Design review of a nanobody against a DUF2325 protein

The target is a DUF2325 domain-containing protein from Polyangiaceae, possibly a single domain of it. Its site combines two helical segments with neighbouring loops and the amino terminus.

Target sequence: MRIGWIGGVERYEVQLERLAKAAGHELEYHRGDVRGRGAQTLEGLVERCQLIVIVTETNSHGAVQLARKLARQRGRGTLLLRKSGIARFGRLLEAIDQATAQGFFRADGSMRTGYEAALLGA

Starting nanobody: QWQLVESGGGLVQAGGSLRLSCTASGFTFSDHDMGWYRQTAGNEREWVAFINIRGRPTYADSVKGRFTISRDNAKNTVYLQMNSLKPEDTAVYYCAATDSRRYDQRHWGQGTPVTVSS

Backbone model:
Amino acid sequence: MRIGWIGGVERYEVQLERLAKAAGHELEYHRGDVRGRGAQTLEGLVERCQLIVIVTETNSHGAVQLARKLARQRGRGTLLLRKSGIARFGRLLEAIDQATAQGFFRADGSMRTGYEAALLGA
Amino acid sequence: QWQLVESGGGLVQAGGSLRLSCTASGFTFSDHDMGWYRQTAGNEREWVAFINIRGRPTYADSVKGRFTISRDNAKNTVYLQMNSLKPEDTAVYYCAATDSRRYDQRHWGQGTPVTVSS
Repeated sequence: MRIGWIGGVERYEVQLERLAKAAGHELEYHRGDVRGRGAQTLEGLVERCQLIVIVTETNSHGAVQLARKLARQRGRGTLLLRKSGIARFGRLLEAIDQATAQGFFRADGSMRTGYEAALLGA
Repeated sequence: QWQLVESGGGLVQAGGSLRLSCTASGFTFSDHDMGWYRQTAGNEREWVAFINIRGRPTYADSVKGRFTISRDNAKNTVYLQMNSLKPEDTAVYYCAATDSRRYDQRHWGQGTPVTVSS
């Protein structure tokens, strides 16, 4: 699965990307700034990714609002995390595999209604 | 065009072991997540084990510690090693391939019956 990661601590980008790849997934990072080309790059990220993770504590209000709107318009699964964390991301990657196995994702990678809580409970 | 062929099912006594195999053809095996599912009469198919394209396994709680999924991409084959079998494991076992780009598209095998006698 291609996972969009928006906001949080920028220095974690490489660790998150490595953890995703080791677990058989891909991660695409966005710093959460929508000024200049930031809105355009965010729009492209939402188009390429199936699951959109938004870190709310370290993010701009504009990026959070735009990411949620774009994800909803394209039927992408959306998770709101207050803080970023490497260990929590590891558990999320395991939950994504179990959700795939159980048929909780649609063809476009969006989660079927009512299953987002299973990923958050990881 | 595409094919999944299960083998290795049969009759075994409780506490015994079986190894299921599923050989794929007609699609790019290494681009597919692979899974094992089982079904009893009158019930929906139940997920058992899953292995993604990078070889990371996950299991249903009912089989953790007893079953092991593995894949051999060179042989286009996924395996299910079933140890410490219980009568509750009696079912028809199905192999499935999920396209890593089409999460609702799943290709099914024909199934192989497993009976665990007490």

All structures and binding effects here are computed, not measured. Numbering runs sequentially along each chain rather than by an antibody scheme, and residues are the binder's unless assigned to the target.

Initially, the binder's CDR2 loop meets target Ala23 and Gly24 and the helix bearing the acidic target residues Glu94 and Asp97. Framework Tyr37 and Trp47 sit by target Ala101, while CDR3 reaches target Met1, Thr100, Phe105 and Ala107. Each candidate is made from the template, meaning the best design so far, and compared with it.

1. Given tyrosine in place of Phe50 and asparagine in place of Tyr103, the binder is predicted to bind the target less readily. In the template, CDR2's Phe50 rests against target Asp97, Thr100 and Ala101, while CDR3's Tyr103 covers target Met1 and Phe105 and hydrogen-bonds to the former's backbone. The candidate has no reliable pose, so a cost from added polarity at either patch is only an inference.

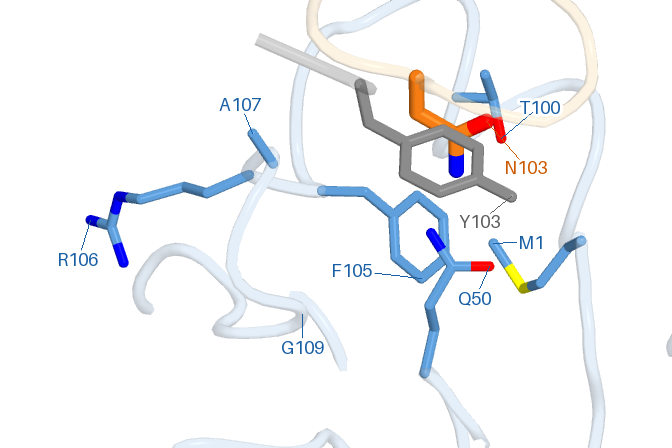
Asparagine (orange) in place of Tyr103 (gray), with target residues including Met1, Thr100 and Phe105 in blue. Dashes in these pictures mark polar contacts in a single prediction; the text counts only contacts that most of the models share.

2. The complex with proline in place of both Ser100 and Tyr103 is predicted to be tighter than with the template. In CDR3, Pro100 grazes target Met1 and Gln50, where serine has no lasting contact. Pro103 gives up tyrosine's hydrogen bond but lies against target Met1, Thr100 and Phe105. Arg56 loses its salt bridge to target Glu94. The prolines may compensate by stiffening the loop while supplying compact nonpolar surface. This becomes the template.

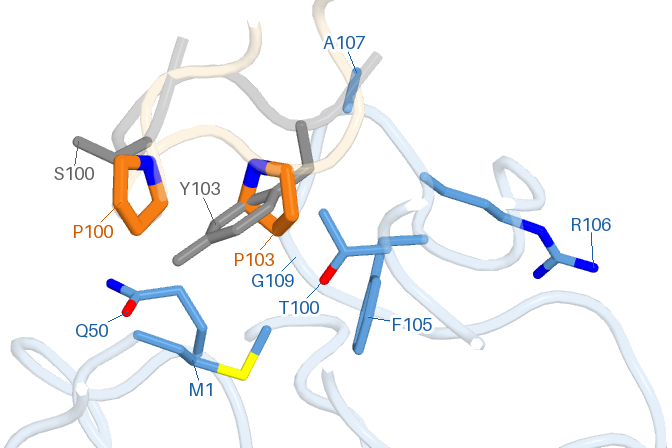
Prolines in place of Ser100 and Tyr103, with target Met1, Gln50, Thr100 and Phe105.

3. According to the prediction, isoleucine in place of Pro103 and tryptophan in place of Arg106 make the binder worse at holding the target. Ile103 keeps target Phe105 but loses target Met1 and Thr100. Further along CDR3, Trp106 leans on target Thr100 and Ala101 without arginine's hydrogen bond to the backbone, and Arg54 loses its bond to the target's Lys21 backbone. The added bulk apparently does not repay these losses.

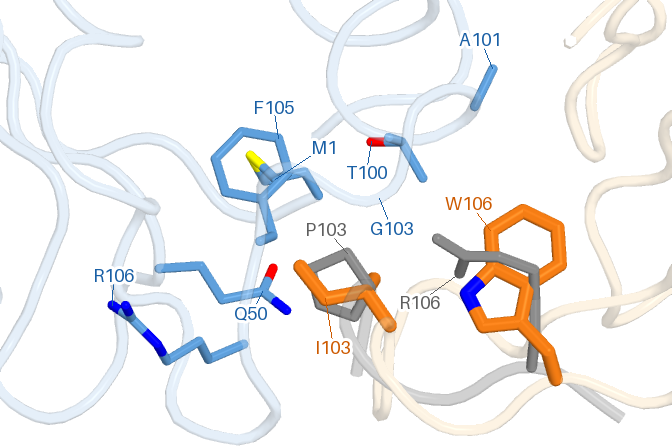
Isoleucine in place of Pro103 and tryptophan in place of Arg106, with target Met1, Thr100, Ala101 and Phe105.

4. With proline in place of Asn52 and glutamine in place of Asp104, the expected verdict for binding is severe impairment. Asn52 in CDR2 hydrogen-bonds to target Asp97 and the target's Ala23 backbone, linking the helical segments. Asp104 in CDR3 lies against target Arg106 and Ala107. No dependable pose emerges. Proline cannot donate asparagine's bonds, although either change could be responsible.

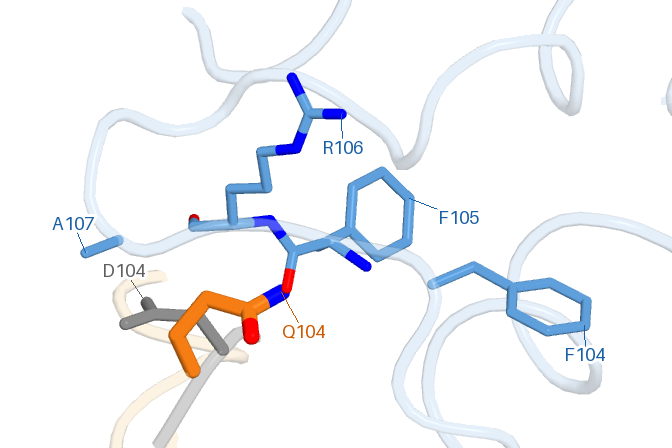
Glutamine in place of Asp104, laid onto the template's pose beside target Phe105, Arg106 and Ala107.

5. Relative to the template, asparagine in place of Thr58 and isoleucine in place of Asp104 greatly weaken the predicted association. The template's Thr58, in CDR2, touches target Gln98, but the candidate cannot be placed with confidence. Removing a negative charge beside target Arg106 is one possible cost, shared with the previous candidate.

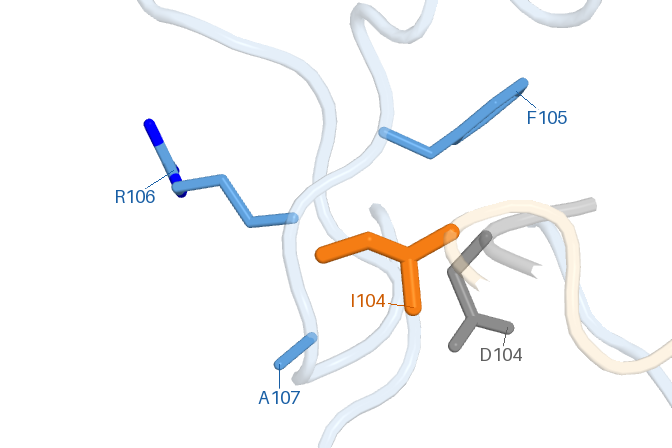
Isoleucine in place of Asp104, with target Phe105, Arg106 and Ala107.

6. Given aspartate in place of Asn52 and glycine in place of Arg56, the binder is predicted to bind far less readily. In this template, CDR2's Arg56 forms a salt bridge with target Asp97 and bonds to the target's Leu93 backbone. The new pose is uncertain, but removing that positive charge while putting an acid beside target Asp97 plausibly causes repulsion.

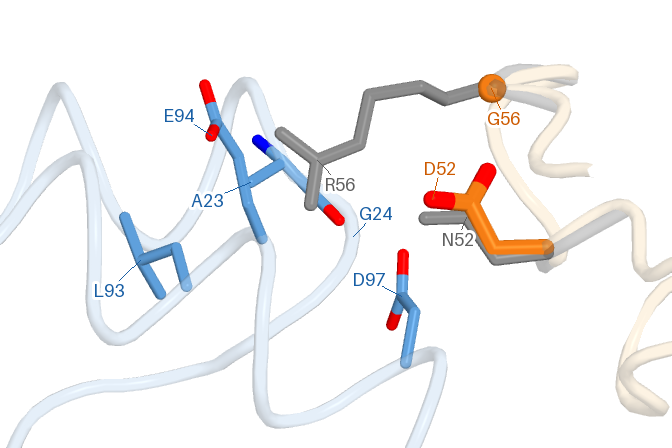
Aspartate in place of Asn52 and glycine in place of Arg56, laid onto the template's pose beside target Ala23, Glu94 and Asp97.

7. The modelled complex with asparagine in place of Arg56 and histidine in place of Thr58 is likely tighter than with the template. Asn56 exchanges arginine's salt bridge for hydrogen bonds to the backbone of target Ala22 and Ala23. Whereas threonine touches target Gln98, His58 lies against target Glu94 and Asp97 and hydrogen-bonds to the latter. A ring that donates hydrogen bonds seems well suited to these acids, though either change may contribute. Both enter the template.

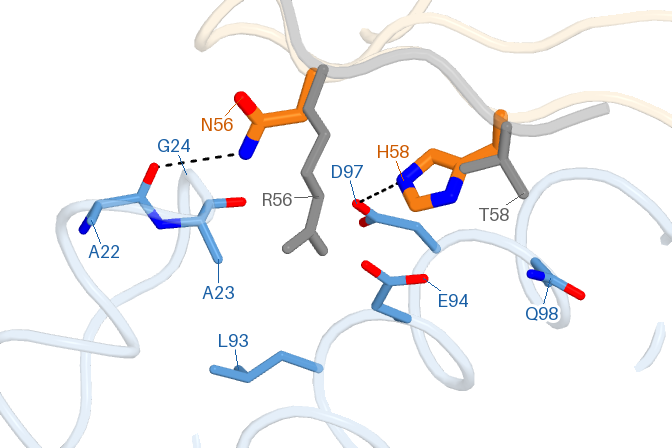
Asparagine in place of Arg56 and histidine in place of Thr58, with target Ala22, Ala23, Glu94 and Asp97.

8. According to the prediction, phenylalanine in place of His58 and leucine in place of Arg101 make the binder much worse at holding the target. The template's His58 faces the acids, and its Arg101, in CDR3, rests on target Gln50. No trustworthy pose is available, but both changes offer nonpolar groups to polar partners, and phenylalanine cannot reproduce histidine's hydrogen bond.

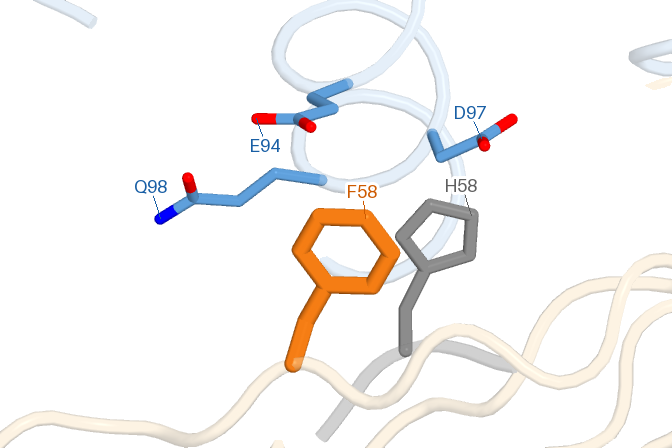
Phenylalanine in place of His58, with target Glu94, Asp97 and Gln98.

9. If leucine is introduced in place of Phe50 and threonine in place of Arg101, the computed verdict is severe impairment. The binder's position is left unresolved. Leucine may cover target Asp97, Thr100 and Ala101 less fully than a flat ring, and threonine may be too short to reach target Gln50.

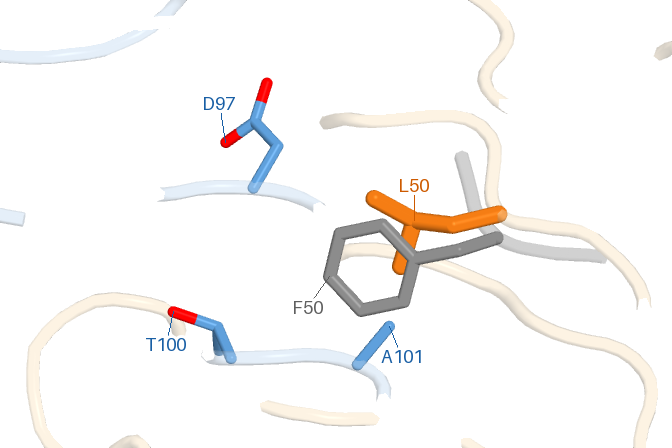
Leucine in place of Phe50, with target Asp97, Thr100 and Ala101.

10. Relative to the template, phenylalanine in place of Arg54 and lysine in place of Arg101 weaken the modelled association. In CDR2, position 54 shifts from target Gly24 to target Ala22 and Ala23, and Asn52 and Asn56 lose their backbone bonds there. Lys101 gains a salt bridge to target Glu26 and a backbone hydrogen bond to target Gln50, while Pro100 bonds to the target's Met1 backbone. The CDR2 losses seem to outweigh these gains.

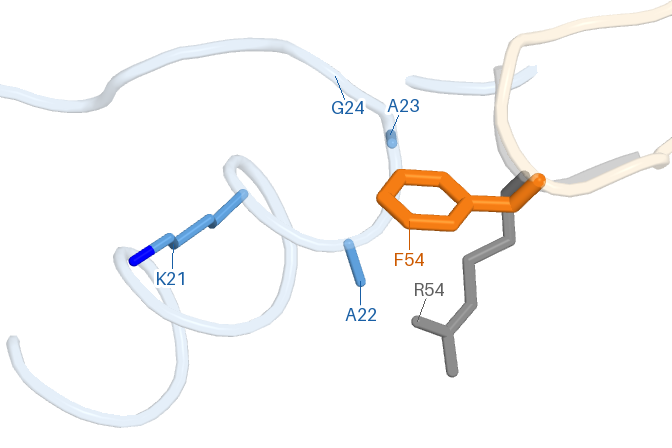
Phenylalanine in place of Arg54, with the old binder laid onto the new pose beside target Lys21 through Gly24.

11. Given arginine in place of Asn56 and valine in place of Thr98, the binder is predicted to bind more readily. The restored Arg56 forgoes asparagine's backbone bonds but still touches target Ala23 and forms a salt bridge with target Glu94. In CDR3, Val98 meets target Thr100 as threonine does. Charge pairing is the more visible explanation, although valine's less polar surface could also help. The template takes both changes.

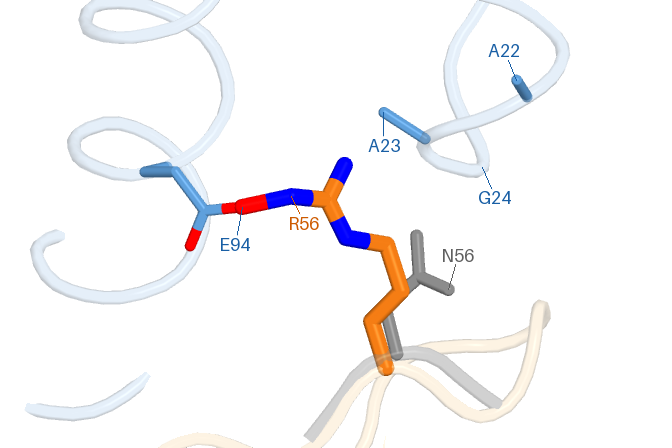
Arginine in place of Asn56, with target Ala22, Ala23, Gly24 and Glu94.

12. The complex with tyrosine in place of Arg54 and valine in place of Asp104 is predicted to be much looser than with the template. Tyr54 spreads over target Lys21 through Gly24 and bonds to the backbone there, while Val104 retains aspartate's neighbours. However, Arg56, Val98 and Pro103 lose their packing against target Ala23, Thr100 and Met1, respectively. The ring may unsettle the wider fit, or the missing charge may matter.

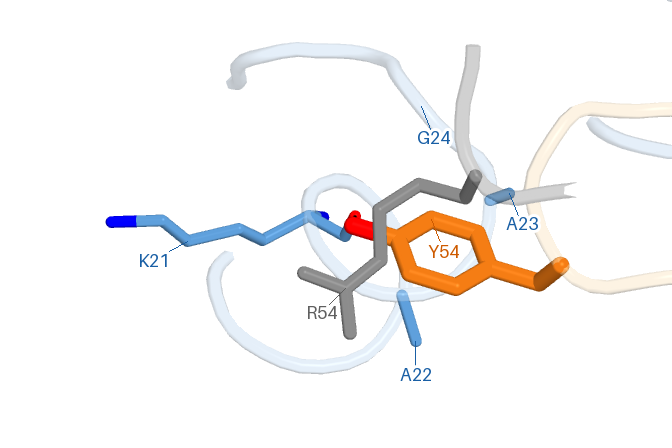
Tyrosine in place of Arg54, with target Lys21 through Gly24.

13. According to the prediction, histidine in place of Asn52 and asparagine in place of Arg106 leave the binder much worse at holding the target. No convincing arrangement is found. Histidine may be too bulky between target Ala23 and Asp97, and asparagine too short to keep arginine's bonds to the backbone of target Thr100 and Ala101.

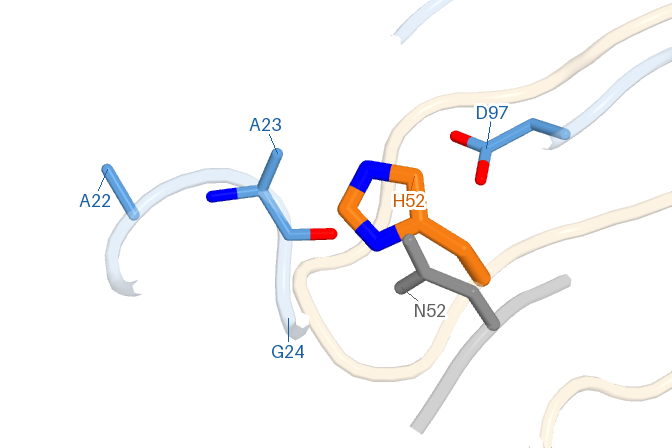
Histidine in place of Asn52, with target Ala23, Gly24 and Asp97.

14. With methionine in place of both Phe50 and Pro103, the expected result is a large impairment of binding. Met103 keeps proline's partners, but Met50 no longer reaches target Thr100. Val98 also loses that residue, and Tyr37 stops packing against target Ala101. Flexible chains may support this surface less well than the rings they replace.

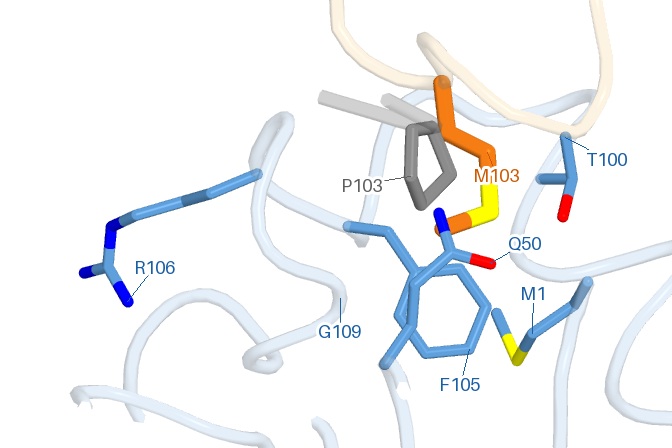
Methionine in place of Pro103, with target Met1, Thr100 and Phe105.

15. Relative to the template, isoleucine in place of Pro103 and valine in place of Arg106 sharply weaken the predicted association. Val106 has no side-chain donor for the target backbone and makes no persistent contact. Ile103 holds target Met1 and Phe105 but, like Val98, loses target Thr100. CDR3 thus appears to release the end of the helix.

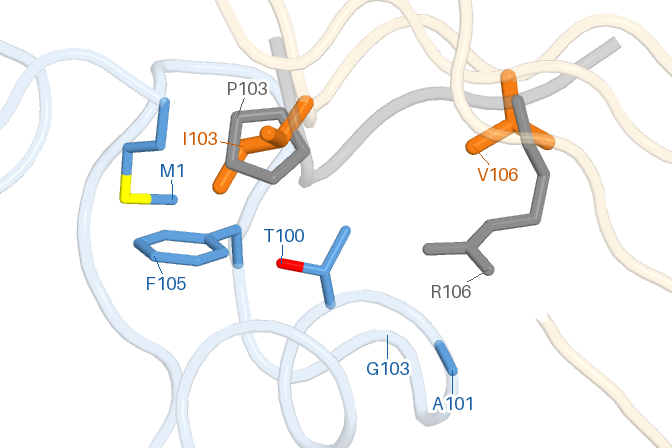
Isoleucine in place of Pro103 and valine in place of Arg106, with target Met1, Thr100, Ala101 and Phe105.

16. Given threonine in place of His58 and tryptophan in place of Arg106, the binder is expected to bind far less readily. Thr58 returns to target Gln98, abandoning histidine's bonds to target Glu94 and Asp97, and Arg56 loses its salt bridge. Trp106 again touches target Thr100 and Ala101 without bonding to them. Packing seems a poor substitute for these polar interactions.

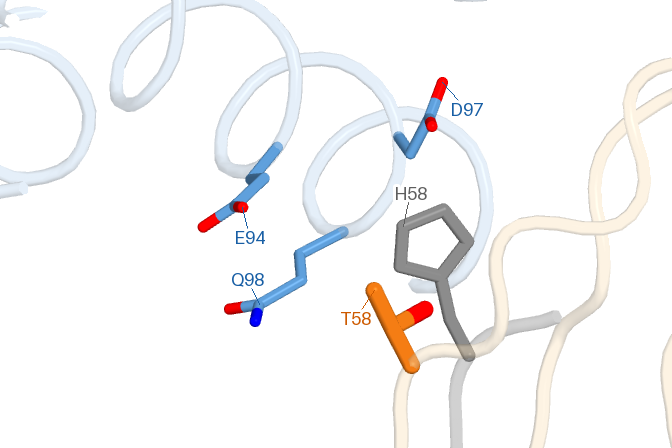
Threonine in place of His58, with target Glu94, Asp97 and Gln98.

17. The computed complex with leucine in place of Asp104 and tyrosine in place of Arg106 is likely much looser than with the template. Leu104 keeps target Phe105 but loses target Arg106 and Ala107. Tyr106 bonds to the target backbone at Thr100 but no longer at Ala101, and Val98 and Arg101 lose their packing. A thinner CDR3 interface probably explains the decline.

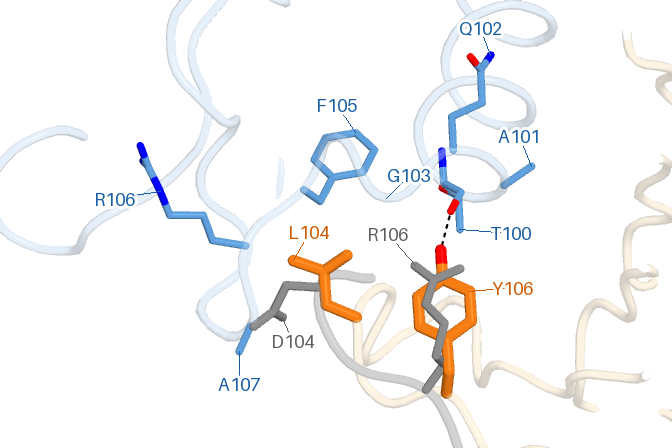
Leucine in place of Asp104 and tyrosine in place of Arg106, with target Thr100, Ala101 and Phe105 through Ala107.

18. According to the prediction, tyrosine in place of Asn52 and serine in place of Arg54 make the binder far worse at holding the target. The pose is too uncertain to interpret. Tyrosine may crowd the space where asparagine links target Ala23 and Asp97, and serine may fall short of target Gly24.

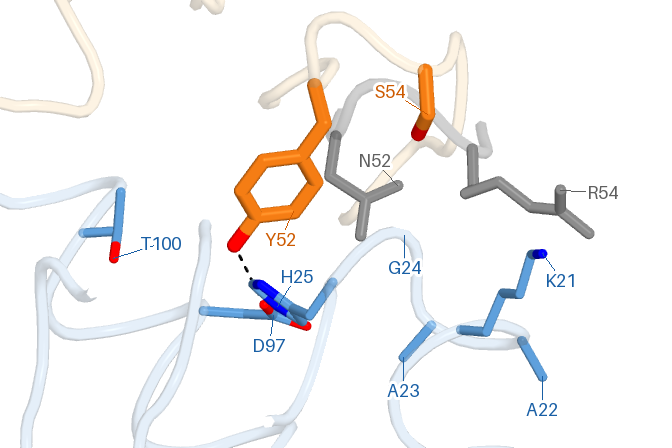
Tyrosine in place of Asn52 and serine in place of Arg54, with target Ala23, Gly24 and Asp97.

The best design overall is candidate 11, which differs from the start by His58, Val98, Pro100 and Pro103. It is predicted to bind far better than the starting nanobody, with moderate confidence in the modelled interface.

Final sequence: QWQLVESGGGLVQAGGSLRLSCTASGFTFSDHDMGWYRQTAGNEREWVAFINIRGRPHYADSVKGRFTISRDNAKNTVYLQMNSLKPEDTAVYYCAAVDPRRPDQRHWGQGTPVTVSS

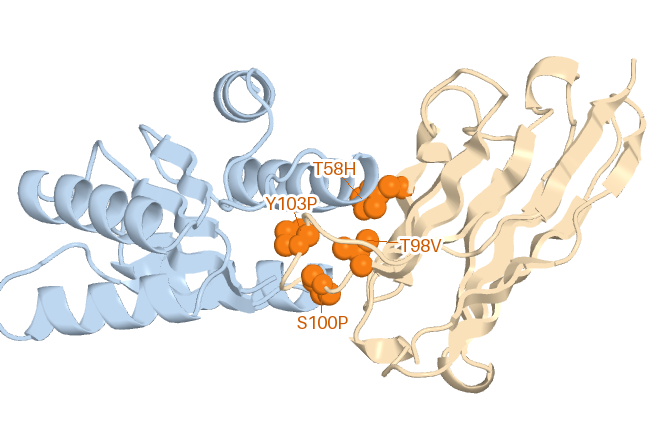
The final complex, with the target pale blue, the binder pale orange and side chains that differ from the start as orange spheres.

The predictions favor hydrogen-bond donors and positive charge facing target Glu94 and Asp97: histidine at 58, arginine at 56 and a compact asparagine at 52 that also reaches the target's Ala23 backbone. Asparagine is also workable at 56. Around target Thr100 and Ala101, they favor Phe50 and Val98 for packing and Arg106 for bonds to the backbone, supported by the untested Tyr37 and Trp47. In the rest of CDR3, they favor prolines at 100 and 103 by the nonpolar patch of target Met1 and Phe105, Arg101 by target Gln50, and Asp104 beside target Arg106.

They disfavor an acid, proline or bulky ring at 52, aromatics at 54, loss of the acid at 104, and the replacements tried for Phe50, Pro103 and the binder's Arg106. Every candidate carries paired changes, so these preferences are inferences about individual positions. New local contacts are best judged alongside whatever the rest of the interface gives up.